# Nanobody mutations against a thioredoxin domain-containing protein from Burkholderiales

Target sequence: MLSLCAPLAAALEIVPFSAEALAQAQRADAPIALHFHSKSCGTCRLQAKAFEAMRADTGLALTLLVVDFDEDRETSRAFRVMAPGALIVLRGSVERARLLGVVEPERLRAALRSAL

Starting nanobody, numbered sequentially along the chain: QVQLQESGGGLVMTGGSLRLSCAVSGRNSDRLSMAWFRQAPGKEREFVSGMNRSGTRTYSADSVKDRFTISRDKTKNTVYLQMNSLKPEDTAVYYCAASFLPPFLISVTEKGYDYWGQGTQVTVSS

Here is the predicted structure of the unmutated complex.
Amino acid sequence: MLSLCAPLAAALEIVPFSAEALAQAQRADAPIALHFHSKSCGTCRLQAKAFEAMRADTGLALTLLVVDFDEDRETSRAFRVMAPGALIVLRGSVERARLLGVVEPERLRAALRSAL
Amino acid sequence: QVQLQESGGGLVMTGGSLRLSCAVSGRNSDRLSMAWFRQAPGKEREFVSGMNRSGTRTYSADSVKDRFTISRDKTKNTVYLQMNSLKPEDTAVYYCAASFLPPFLISVTEKGYDYWGQGTQVTVSS
């Protein structure tokens, strides 16, 4: 009955953080996530590699906003993020998960799915 | 530095009601997002009900959403959990939690909250 092969369907979209994108997700009660990234952060690079691989997962239809931890202190402070390598997962205005320094792809994927 | 002090716990019969209080003090304590969590013996602490910092939105776990109501009295700087239609499964230590989250945000995770009270025991008997 259902098609199980839809590689061009909704997928994880990874884009730079914008306050507008976050506000739109809140108004729509939509799933969205924030990845706090620093270029000097090894944990962040491993996480980014895992997220990039997750683009192939057709069940992860949400937007991941990449927050520049080095340049965007306002967003980091607002979300109480004190170090890079944080993943915060939201459904609208409700925070569903907060992972600090986690690099294991299966844990990262599970957190993202908590907003779906 | 924010301080939270819970009170109002005790023994109550199934079907009864209880109101928990959380006295809040400290710098900028009127701008806190607030939540209640609970922990039953042998279980992990779980989210019960939360409120954004302005008090305009609340969110409650499915298991309690028709029975428990979070509210705030800004004059007394106190947050309440009104618990109605209590069941034995509601038996737990209840914790008040707070954080300076973004104005609209409510977190259902322990890691979303920086400040915690010591807890107050609620026991619901048959």

All structures and effects on binding described here were computed, and none was measured.

## Side chains of CDR3 and CDR1

Trial 1 introduced D114S in the binder's CDR3 and gave a predicted loss. D114 had formed a salt bridge with R80, in a target loop, and the variant could not be placed reliably on the target. Serine is short and uncharged, so the missing charge pair may have mattered in this background. The starting design remained the baseline.

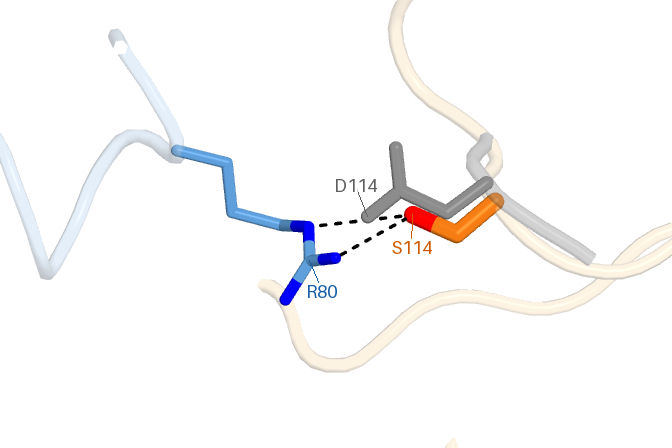
D114S beside target R80, with the old side chain in gray, the new one in orange and the target in blue. The close-ups each come from a single predicted structure, whose polar contacts are dashed; the text counts only contacts that most of the models share.

In trial 2, the CDR3 mutation F104W was predicted to strengthen binding greatly. Phenylalanine had packed only against Q26 of the target. Tryptophan kept that contact and reached L22 and F79, also in helices, and the loop residue S93, while binder L105 gained packing on target V94. The larger ring probably covered a partly hydrophobic patch that phenylalanine could not span. F104W entered the baseline.

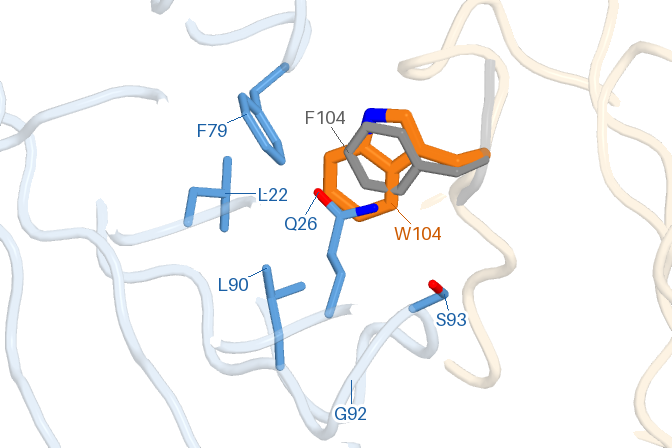
F104W among target residues L22, Q26, F79, L90, G92 and S93.

With G112A, further along CDR3, predicted affinity was higher in trial 3. Both glycine and alanine only grazed target E95 and R98. Binder T109 gained packing on R98, whereas binder L105 lost it on S93 and V94. These mixed changes did not clearly explain the gain, although a methyl group may have steadied the loop by restricting its backbone. The mutation was carried forward.

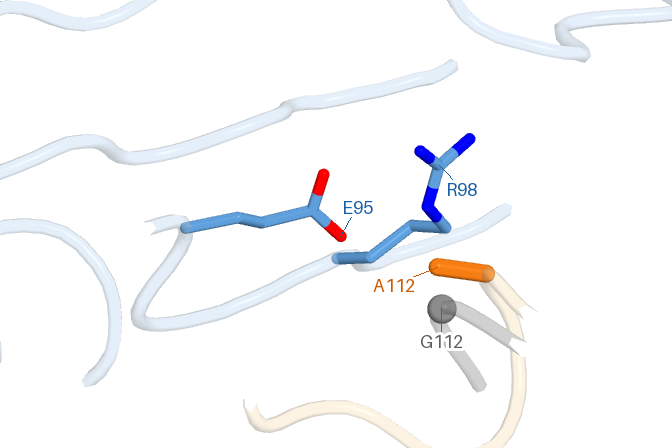
G112A near target E95 and R98.

Trial 4 tested N28T in CDR1, and predicted binding was essentially unchanged. Neither polar side chain made a lasting contact with the target, which probably accounted for the lack of effect. The baseline kept N28.

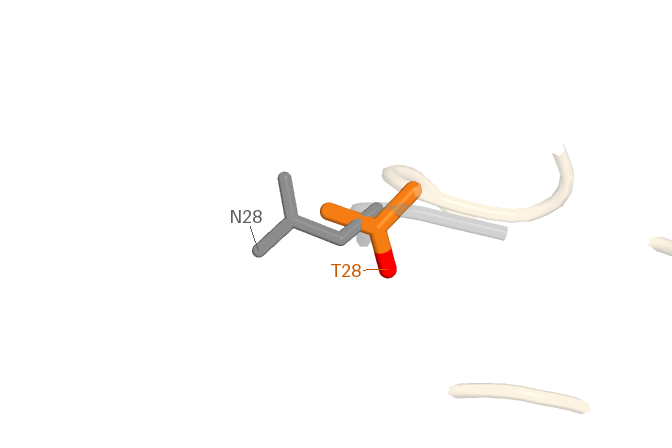
N28T, with no target residue near enough to be drawn.

## The middle of CDR3 and the target's strand

Trial 5 combined L101M, L105A and I106M in CDR3, and the modelled interaction became much weaker. In the baseline, L101 had lightly touched target A78, R80 and R98, L105 had packed on F79 and E95, and I106 had formed backbone hydrogen bonds with S93 and E95. No dependable binding geometry emerged for the variant. Shortening L105 could have removed useful hydrophobic surface, but the effects of the two flexible methionines could not be separated from it. All three mutations were discarded.

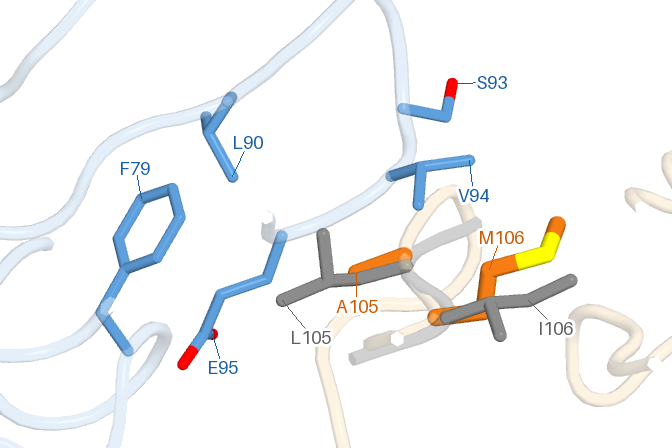
I106M and L105A beside target F79, L90, S93, V94 and E95.

F100V, also in CDR3, was predicted to weaken binding in trial 6. Phenylalanine had brushed target A78 and R80, whereas valine brushed only R80, and binder L105 regained packing on V94. Such small shifts left the loss largely unexplained, though a side chain branched next to the backbone may have suited the loop poorly. The mutation was not kept.

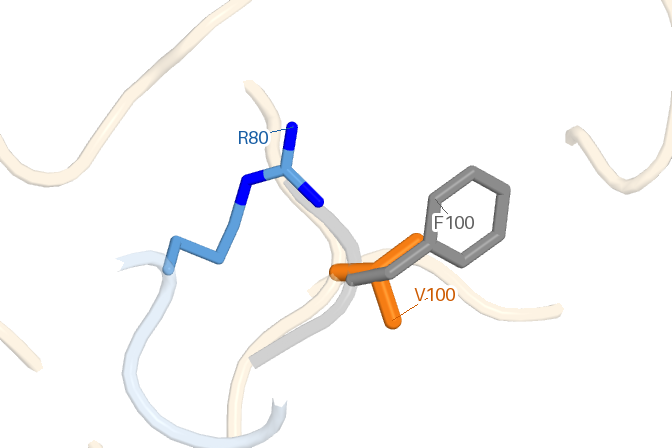
F100V near target R80.

In trial 7, R57I in CDR2, with V108T and A112V in CDR3, led to lower predicted affinity. Position 57 stayed at the fringe of target S93. T108 kept the backbone pairing with E95, but exchanged valine's packing on R96 for hydrogen bonds to the backbone of E95 and R96, and V112 packed on R98. Elsewhere in the binder, Y59 gained packing on R96 and I106 on V94, while P102 lost it on F79 and T109 on A97. The new contacts apparently did not offset the lost ones, but no single mutation could be blamed. The baseline was retained.

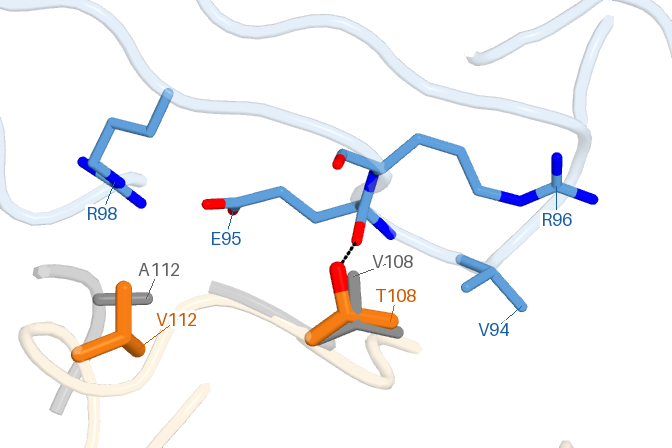
V108T and A112V along target V94, E95, R96 and R98.

Predicted binding was weaker with L105V in trial 8. Leucine had packed on target F79 and E95, whereas valine packed on F79 and L90. Although still hydrophobic, the shorter side chain probably bridged the space between the F79 helix and the E95 strand less well. L105 stayed in place.

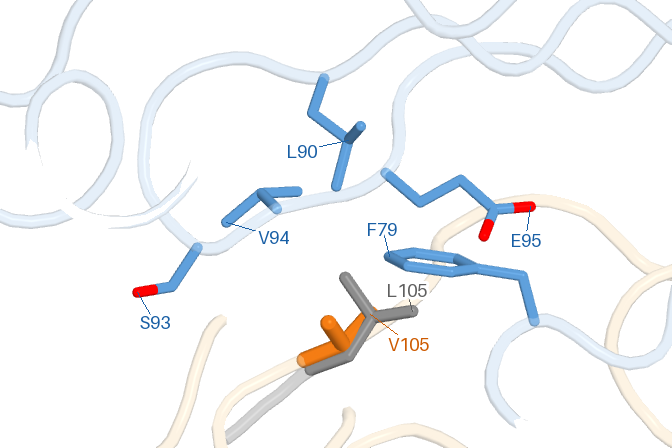
L105V among target F79, L90, S93, V94 and E95.

Trial 9, V108R, produced a large predicted loss. Arginine preserved the backbone hydrogen bonding to target E95 and the packing on R96, and added packing on V94. It also brought a positive charge close to that of R96. Repulsion between the two arginines probably outweighed the extra contact, and the mutation was dropped.

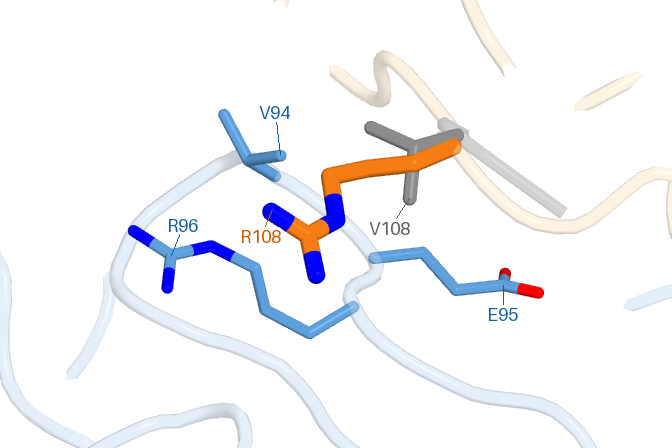
V108R beside target V94, E95 and R96.

For Y59Q in CDR2, together with L105I and I106V in CDR3, predicted affinity was far lower in trial 10. Q59 still packed on target V94, and V106 kept the backbone bonds to S93 and E95, but I105 packed on S93 in place of F79 and E95. Binder W104 lost its packing on L22, F79 and S93 and gained a hydrogen bond to Q26, while binder R57 and T109 picked up packing on S93 and E95, respectively. Disruption of the hydrophobic cluster around F79 was a plausible cause, though it could not be traced to one mutation. None was adopted.

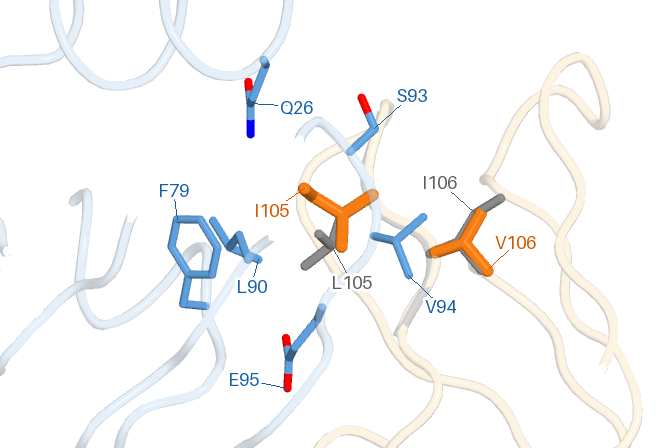
L105I and I106V with target Q26, F79, L90, S93, V94 and E95.

## The R80 and R98 side and the outlying loops

Trial 11 brought together V108I, K111E and D114A in CDR3, and the modelled interaction got stronger. I108 retained valine's backbone pairing with target E95 and its packing on R96. K111 had only skimmed target R98 and L100, whereas E111 packed on R98. A114 gave up the salt bridge to R80, but the backbone of binder A112 now hydrogen-bonded to that arginine, and binder T109 lost its packing on R98.

The backbone bond may have compensated for the salt bridge, and isoleucine offered more nonpolar surface, but the individual contributions were unresolved. In contrast to what trial 1 had suggested, D114 was dispensable in this combination. All three mutations joined the baseline.

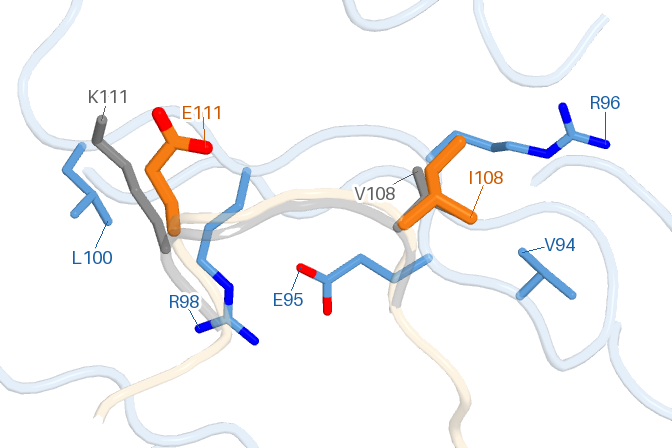
V108I and K111E with target V94, E95, R96, R98 and L100.

In trial 12, N28T in CDR1, R53A in CDR2 and F100E in CDR3 together gave a predicted gain. Positions 28 and 53 had no persistent target contact before or after, and E100 grazed A78 and R80 as phenylalanine had. Binder L105 gained packing on V94, but the contacts explained little. Removing a positive charge and adding a negative one may have suited a surface bearing R80, R96 and R98. N28T alone had been neutral earlier, which pointed toward the other two mutations without distinguishing them. The set was carried forward.

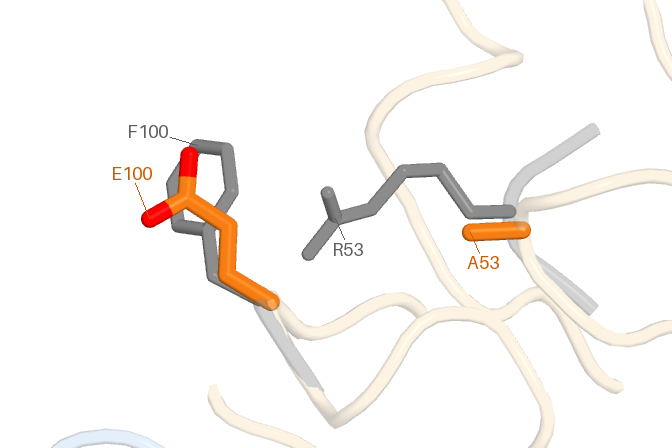
F100E and R53A, with no target residue near enough to be drawn.

## Along the V94 to R98 strand

Predicted binding was much weaker in trial 13, which combined Y59W in CDR2 with I108N and T109Y in CDR3. Y59 had packed on target V94, I108 had paired with the E95 backbone and packed on R96, and T109 had packed on E95 and A97. The variant's position on the target was uncertain. Two larger rings and a polar replacement for isoleucine may have disturbed the close fit along the strand, and the baseline stood.

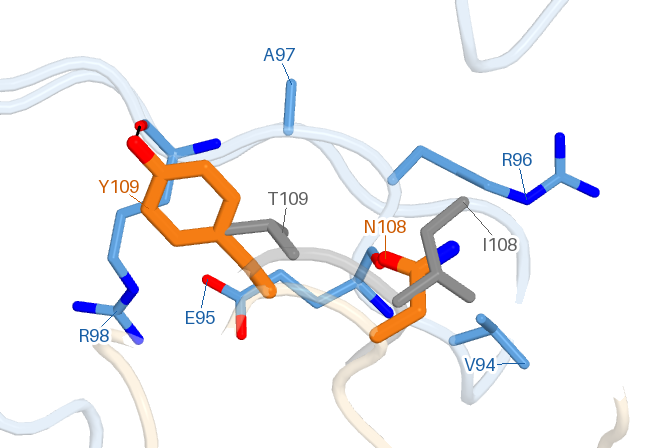
T109Y and I108N along target V94, E95, R96, A97 and R98.

Trial 14 made the reversion E111K, with no appreciable change in predicted affinity. E111 had packed on target R98 and hydrogen-bonded to R80 through its backbone. Lysine packed on target R98 and L100 without that bond. Binder L101 gained packing on R80, and binder T109 traded packing on E95 for a hydrogen bond to it. Either charge seemed acceptable here, which argued against K111E as the main source of the gain in trial 11. E111 was retained.

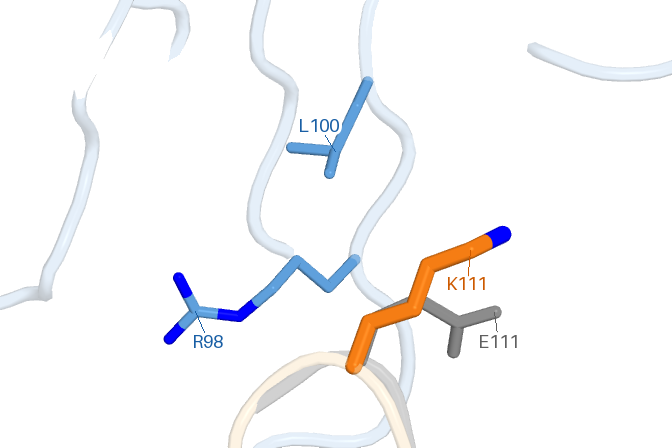
E111K beside target R98 and L100.

In trial 15, the CDR3 mutations L105K, S107I and A112V were predicted to weaken binding sharply. L105 had packed on target F79, V94 and E95, S107 had hydrogen-bonded to and packed on E95, and the A112 backbone had bonded to R80. The variant yielded no trustworthy placement. A charge in the hydrophobic cluster, the loss of serine's hydroxyl and extra bulk at 112 could each have contributed. The mutations were discarded.

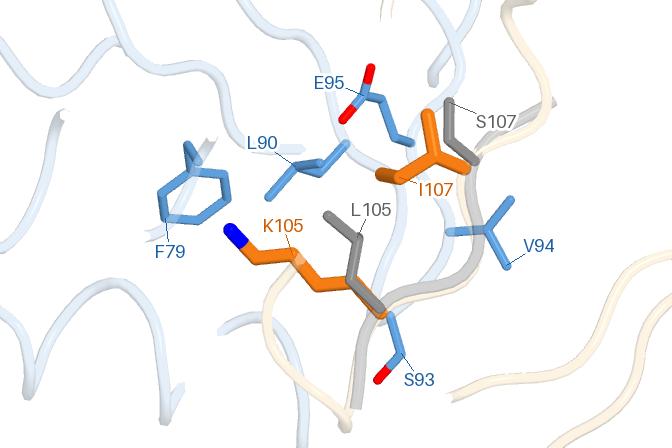
L105K and S107I, laid onto the baseline's pose, with target F79, L90, S93, V94 and E95.

## The resulting complex

The best design came from trial 12 and carried N28T, R53A, F100E, F104W, V108I, K111E, G112A and D114A. Its predicted binding was much stronger than that of the start, and its interface was modelled with confidence.

Final sequence: QVQLQESGGGLVMTGGSLRLSCAVSGRTSDRLSMAWFRQAPGKEREFVSGMNASGTRTYSADSVKDRFTISRDKTKNTVYLQMNSLKPEDTAVYYCAASELPPWLISITEEAYAYWGQGTQVTVSS

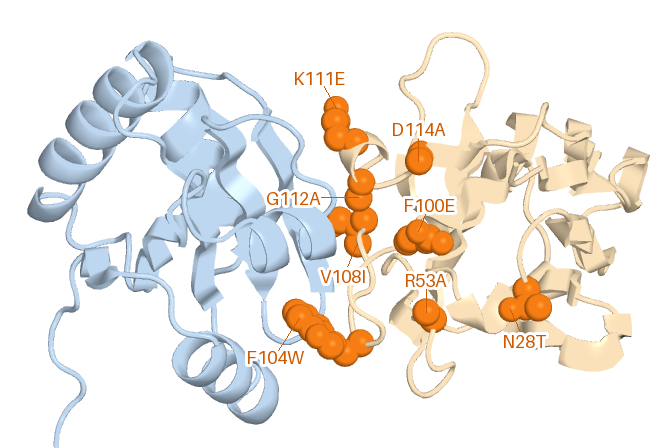
The final complex, with the target in pale blue, the binder in pale orange and the mutated side chains as orange spheres.

## What the target wants from a binder

The predictions favored a CDR3 that covered the patch around target F79 and paired with the neighboring strand. Tryptophan at binder position 104, reaching L22, Q26, F79 and S93, gave the clearest single gain. Binder P102 and L105 completed that cluster, and every variant that replaced L105 had lower predicted affinity.

Along the strand, the favored designs kept backbone hydrogen bonds from binder positions 106 and 108, with valine or isoleucine at 108 against target R96. They also kept the small hydroxyl-bearing S107 and T109 by target E95, and Y59 on target V94. Alanine was preferred to glycine at binder position 112, while 111 accepted either charge. Target R80 could be engaged by a salt bridge from D114 or, as in the final design, by hydrogen bonds from binder S99 and the backbone of E111 and A112.

The predictions argued against a positive charge at binder position 108, valine at 100 or 105, and removing D114 without another partner for R80. Valine at 112, polar residues at 108 and larger rings at 59 and 109 appeared only in unfavorable combinations, so the case against each was less certain.